Researcher: What surface does this minibinder cover on methylated-DNA--[protein]-cysteine S-methyltransferase?

The target sequence is MPPEEEEGLLRCWIEGEEVPWEILDLSSLTEFQKEVLKSVASIPPGETLTYGQVAERIGKPKAARAVGQAVGKNPFPLIIPCHRVVGSKDLGGYSSGLDLKRRLLDIERDICPK

The starting binder is QEEKMSKEEAIKEFKEFAEEFVEEMAEKYGLDKEIAEELLDLIISQLKHLKGTFYFFVIFKVFKKFLLLLVLRKR

Here is the predicted structure of the unmutated complex.
């Protein structure tokens, strides 16, 4: 791959870190659900959090099941990286199927090891 | 003019453009088309939730990011 395109790939990856909240129609979601998705948006590529860990982050440590429901209502997969939220013993759920979730996590881990 | 191209028409045009882009990437860099098409289907499903069709370029930028990650993975 040309060095110029390699640099462009890195720049696109960095620029994709910020979720463009202002253009997303989240009006169907409760304030709790938005708070969950905001926390999810902070998970870097190559990393994961469990549903319980997200619940802890938003100050509601007993709400892991409700976090899972909020993650499942994410209307913008990939932009809001809900594939990075997993169960403590398994991948949990994913609206587009667990096979895609696993592939996305594998790709991100391979490219962005931490 | 048809200032508001229907969202359906804009989605169709986006899909056609994105499919051509996937073909180009596969031809030039050996992209895994199976996962690329799954990502495209996922992205297409989101377009109706954007506040306007003008913002489709943002979605394409995200899609392109993940396609480029697929290319890098083959290295």

Modeller: It covers a largely hydrophobic patch of loops and helices, edged with charged residues. Binder helix 2 lies along the target's Pro75 to Leu78, the following loop meets target Glu22 to Asp25, and helix 3 reaches target Trp13, Ile79, Leu104 and Ile107. All structures and outcomes here are computed, not measured. Each mutant is compared with the template, the best binder so far.

Researcher: What do Ile43Ala and Lys74Asn do?

Modeller: The modelled interface improves, and both enter the template. In helix 2, alanine only grazes target Leu78, where isoleucine packed. Binder Gln46 now rests against that leucine and hydrogen-bonds to its backbone, perhaps using the freed space. Position 74 has no steady contact before or after.

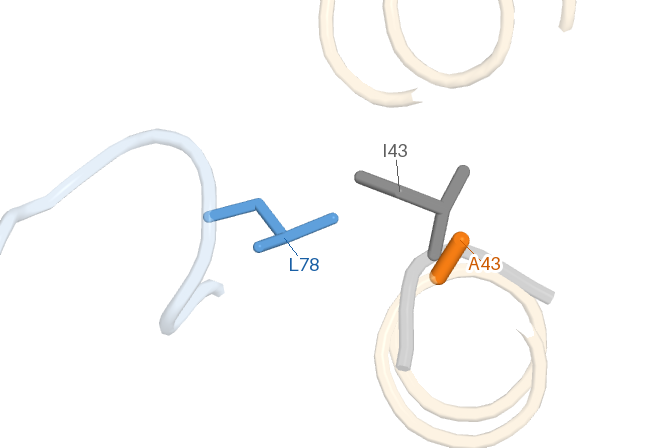
Ile43Ala beside target Leu78, with the old side chain gray, the new one orange and the target blue. These views use one predicted model apiece and draw its polar contacts as dashes; some don't hold up in repeat predictions, and the text doesn't count them.

Researcher: And His49Tyr with Leu70Asn?

Modeller: The modelled interface is about the same, so the template stays. At the end of helix 2, tyrosine keeps histidine's backbone hydrogen bond to target Asp25 and its packing against Pro75 and Phe76. Asparagine, like leucine, touches target Ile107.

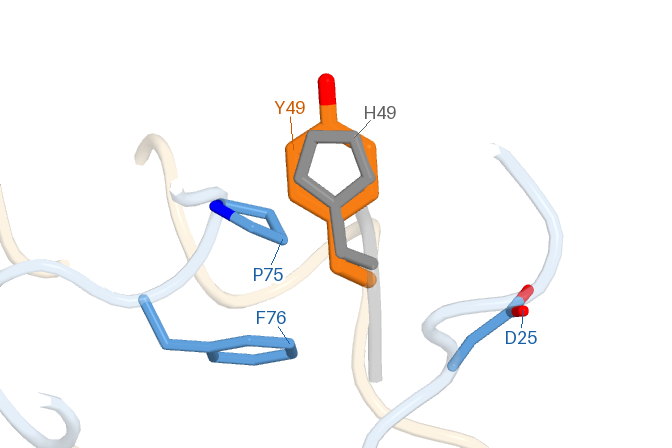
His49Tyr with target Asp25, Pro75 and Phe76.

Researcher: What about Lys61Glu and Phe66Tyr, in helix 3?

Modeller: They leave the modelled interface essentially unchanged, and neither is kept. Tyrosine retains the ring's contacts with target Leu78 and Leu104 and adds a hydrogen bond to Glu108, while glutamate loses lysine's contact with target Trp13. The gain and loss may cancel.

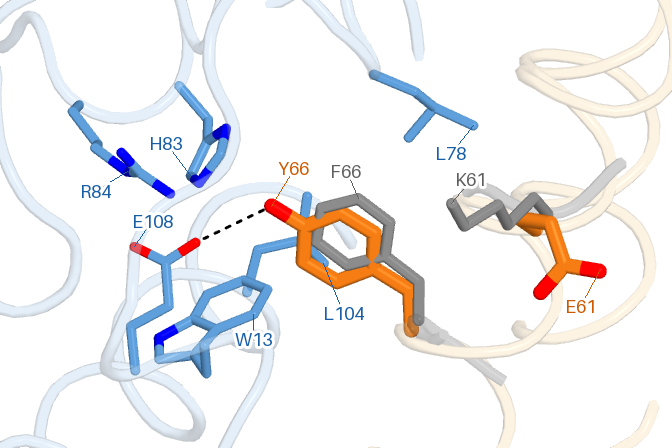
Phe66Tyr and Lys61Glu near target Trp13, Leu78, Leu104 and Glu108.

Researcher: How do Lys51Tyr and Tyr55Met fare?

Modeller: The modelled interface deteriorates sharply. In the template, the loop residue Lys51 lies along target Ile23 to Asp25, hydrogen-bonding to the backbone of Glu22 and Ile23, and binder Tyr55 also covers Ile23. The mutant cannot be placed reliably, so disruption of this anchor is only an inference.

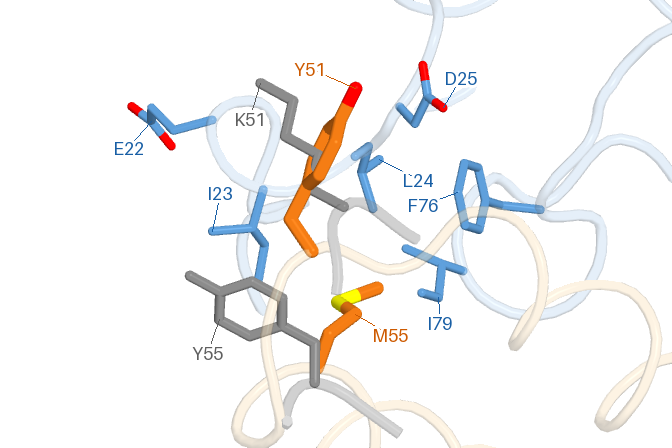
Lys51Tyr and Tyr55Met with target Glu22 to Asp25, Phe76 and Ile79.

Researcher: And His49Gln with Leu69Phe?

Modeller: This pair makes the modelled interface deteriorate. Histidine sat against target Pro75 and Phe76, and leucine against target Ile14, Ile107 and Ile111. Losing a ring or crowding those isoleucines could be responsible, but the mutant's placement is too uncertain to tell.

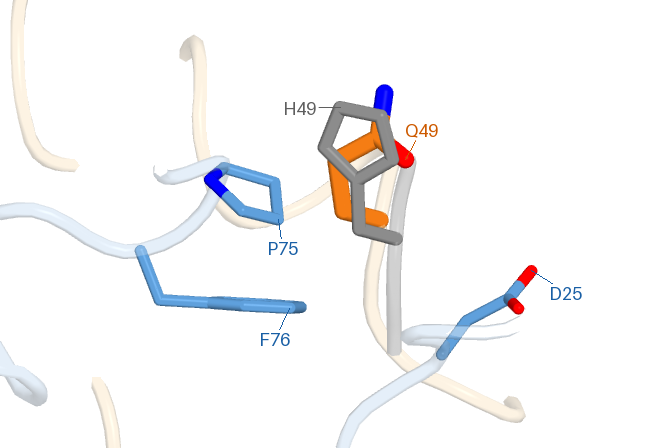
His49Gln with target Asp25, Pro75 and Phe76.

Researcher: What comes of Tyr55Leu and Leu72Phe?

Modeller: The modelled interface deteriorates. Leucine still reaches target Ile23, and position 72 still just brushes target Leu10. However, binder Leu50 leaves target Ile23, and binder Lys51 loses its hydrogen bond to target Glu22, suggesting that tyrosine supports the binder's loop.

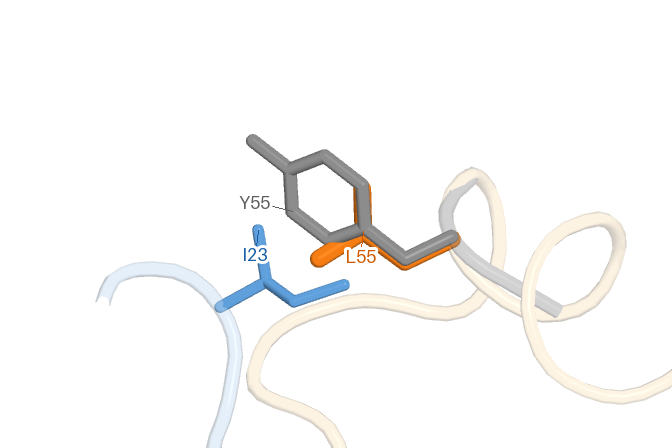
Tyr55Leu beside target Ile23.

Researcher: What about His49Phe with Leu70Ala?

Modeller: The modelled interface holds level, and the template stands. Phenylalanine preserves histidine's contacts, as tyrosine did, so an aromatic ring may be what suits target Pro75 and Phe76. Alanine hardly reaches target Ile107, at little apparent cost.

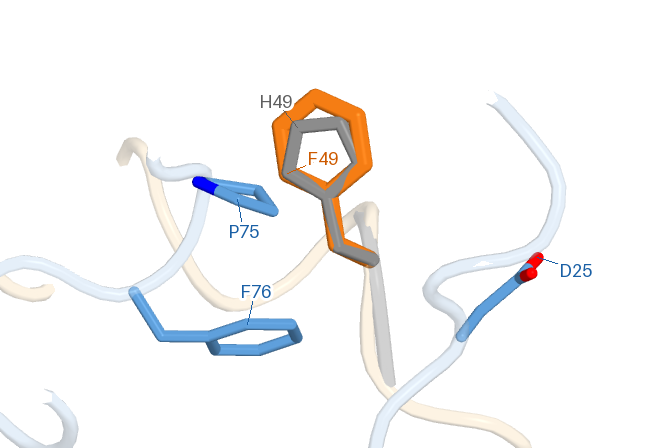
His49Phe with target Asp25, Pro75 and Phe76.

Researcher: And Val62Tyr, Phe66Trp and Arg73His together?

Modeller: The modelled interface improves, and all three join the template's helix 3. Tyrosine adds target Glu17 and Ile79 to valine's contact with Leu78. Tryptophan leaves target Leu78, keeps Leu104 and gains His83 and Glu108. Histidine trades arginine's salt bridge to target Asp110 for a hydrogen bond and also touches Asp106. Larger rings plausibly cover this face more fully, though no substitution can be credited alone.

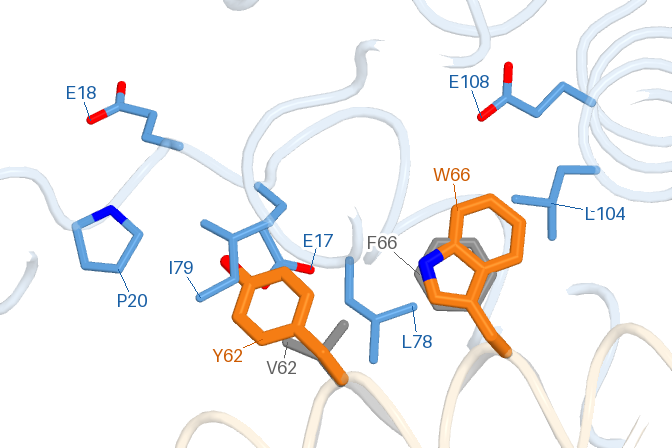
Phe66Trp and Val62Tyr near target Glu17, Leu78, Ile79, Leu104 and Glu108.

Researcher: What do Glu38Asp and Tyr62Glu do?

Modeller: Little changes in the modelled interface, and neither is adopted. Position 38, previously skimming target Ser96, gains a backbone hydrogen bond to it. Binder Glu62 keeps target Leu78 but loses Ile79 and sits near the like-charged Glu17. The contacts do not clearly explain why that is tolerated.

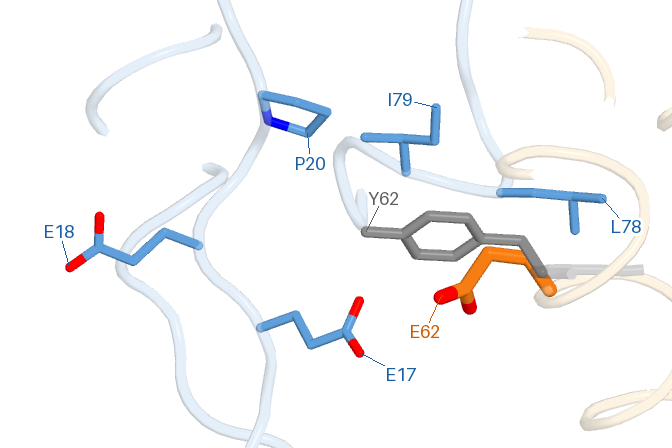
Tyr62Glu near target Glu17, Leu78 and Ile79.

Researcher: How about Gln46Arg, Ile59Val and Lys65Ile?

Modeller: With these, the modelled interface deteriorates. Arginine loses glutamine's hydrogen bond to target Leu78, the shorter valine scarcely reaches target Ile79, and isoleucine gives up lysine's salt bridge to target Glu17. Any of the three could contribute.

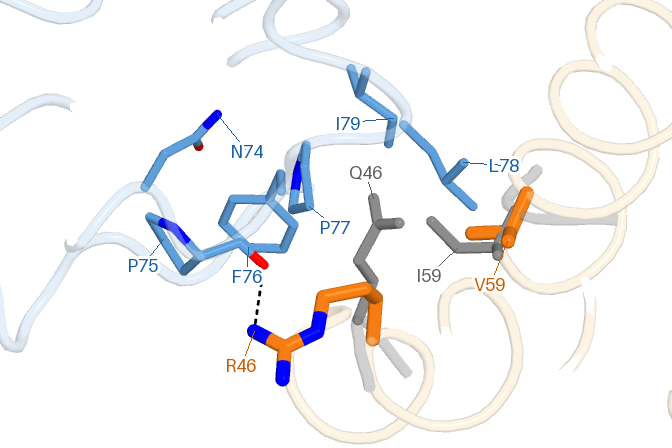
Gln46Arg and Ile59Val along target Asn74 to Ile79.

Researcher: And Glu38Gln with Leu70Met?

Modeller: The modelled interface improves, making this the template. Glutamine removes a negative charge and lightly touches target Asp99, possibly easing repulsion. Methionine keeps leucine's contact with target Ile107 but drops Arg103, and binder Lys61 gains a salt bridge to target Glu17. These shifts offer no clear single cause.

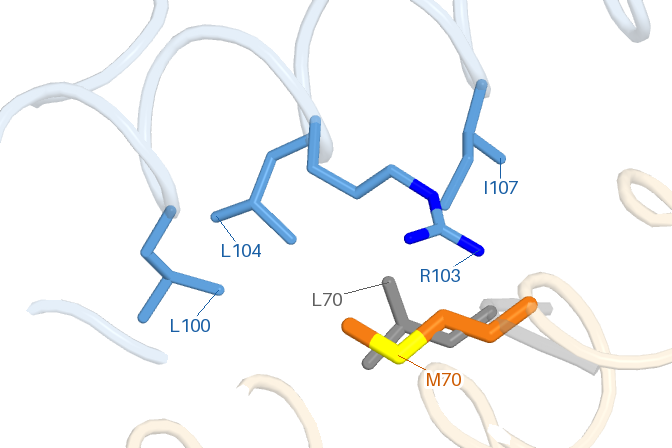
Leu70Met near target Leu100, Arg103, Leu104 and Ile107.

Researcher: What happens with Gln46Ala and Leu72Ile?

Modeller: The modelled interface stays much as it was, and the template is retained. Alanine touches only target Phe76, so glutamine's hydrogen bond to target Leu78 seems dispensable. Near the binder's end, position 72 moves from brushing target Leu10 to resting on Glu6, which might compensate.

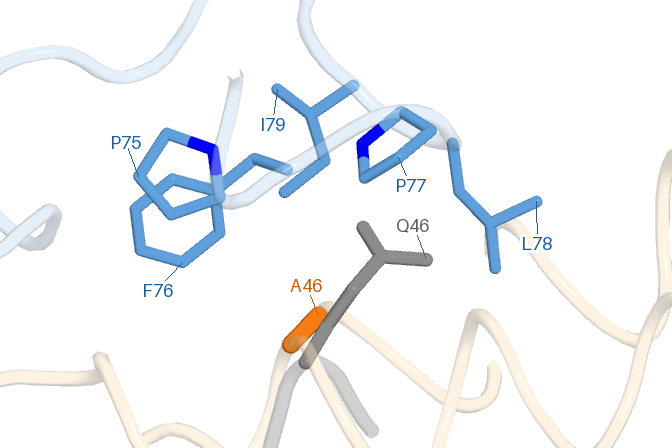
Gln46Ala along target Pro75 to Ile79.

Researcher: And with Leu39Met and Gln46Trp?

Modeller: The modelled interface deteriorates. Position 39 shifts from target Leu100 to Leu78. Tryptophan spreads over target Phe76 to Ile79, hydrogen-bonding to Pro77 instead of Leu78, while binder Ile59 loses target Ile79. As with arginine, bulk at position 46 may disturb neighbouring packing.

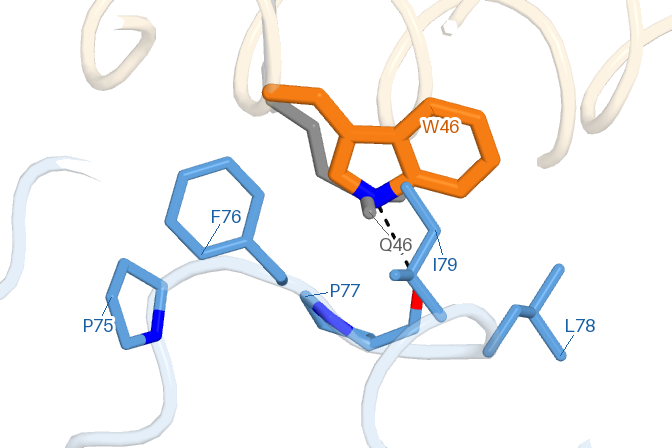
Gln46Trp along target Pro75 to Ile79.

Researcher: What about Tyr55Lys and Phe63Trp?

Modeller: Here the modelled interface deteriorates. Either ring at position 63 only skims target Leu78. The new lysine still meets target Ile23, but binder Lys51 loses its contact with target Leu24 and its hydrogen bond to Glu22. This echoes Tyr55Leu, again suggesting that tyrosine steadies the loop.

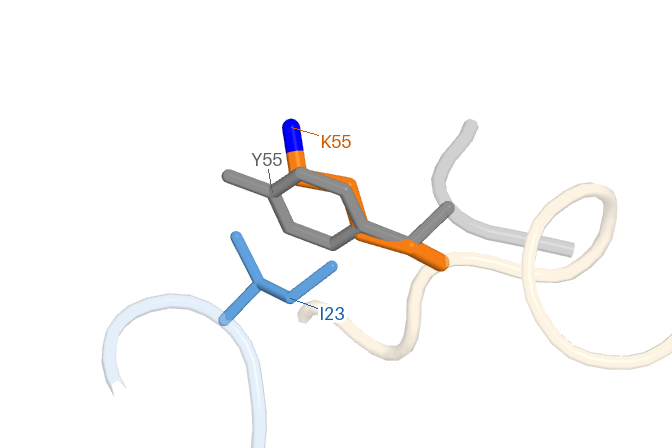
Tyr55Lys beside target Ile23.

Researcher: How do Leu42Ala and Leu72Ile fare?

Modeller: The modelled interface improves, and both are kept. Alanine gives up target Pro77, Tyr94 and Ser96 but retains Leu78, which binder Leu39 now reaches too. Isoleucine meets target Met1 and Glu6 instead of Leu10. Leu72Ile brought no net gain alongside Gln46Ala, so the smaller residue at 42 may help helix 2 settle, though it is not tested alone.

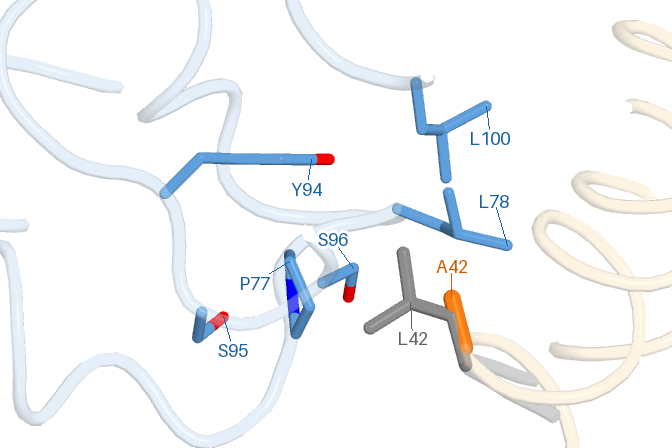
Leu42Ala near target Pro77, Leu78, Tyr94 and Ser96.

Researcher: And Thr53Pro with Leu68Arg?

Modeller: The modelled interface deteriorates. Position 53 has no lasting target contact either way, while arginine keeps leucine's contact with target Met1 and adds Leu9. The contacts do not explain the decline; proline might alter helix 3, or the charge might suit those nonpolar neighbours poorly.

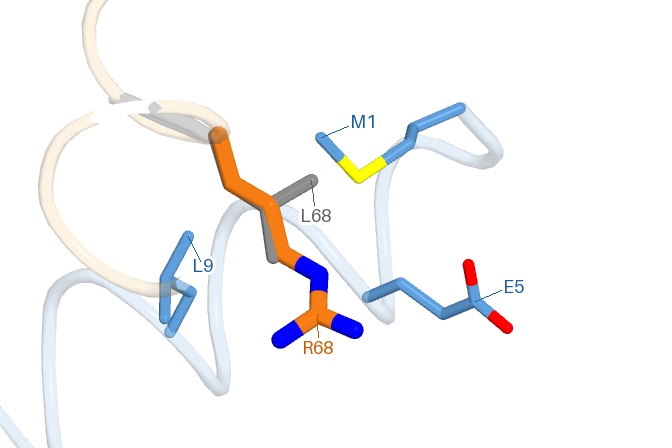
Leu68Arg near target Met1, Glu5 and Leu9.

Researcher: Which design is best overall?

Modeller: The template that took in Leu42Ala and Leu72Ile, whose modelled interface improves greatly on the start and is confidently predicted. It also carries Glu38Gln, Ile43Ala, Val62Tyr, Phe66Trp, Leu70Met, Arg73His and Lys74Asn.

Its sequence is QEEKMSKEEAIKEFKEFAEEFVEEMAEKYGLDKEIAEQLLDAAISQLKHLKGTFYFFVIFKYFKKWLLLMVIHNR

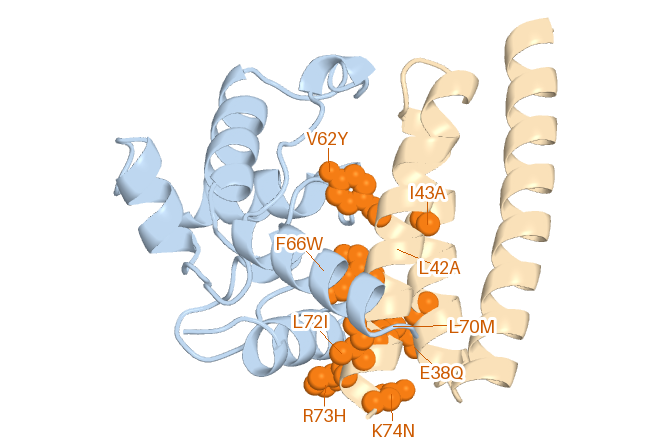
The final complex, with the target pale blue, the binder pale orange and side chains that differ from the start as orange spheres.

Researcher: So what does this target want from a binder?

Modeller: With the caution that substitutions always came in groups, the predictions favor small side chains at binder positions 42 and 43 beside target Leu78, glutamine or alanine at 46, and an aromatic ring at 49 against target Pro75 and Phe76. They favor keeping binder Lys51 and Tyr55 over target Ile23, and binder Ile59 on target Ile79.

Further along helix 3, they favor tryptophan at 66 against target Leu104 and histidine at 73 by target Asp110. Tyrosine at 62 and methionine at 70 fit, though both positions appear tolerant. The predictions argue against bulky residues at 46, arginine at 68 combined with proline at 53, and above all replacing the binder's Lys51 and Tyr55 together.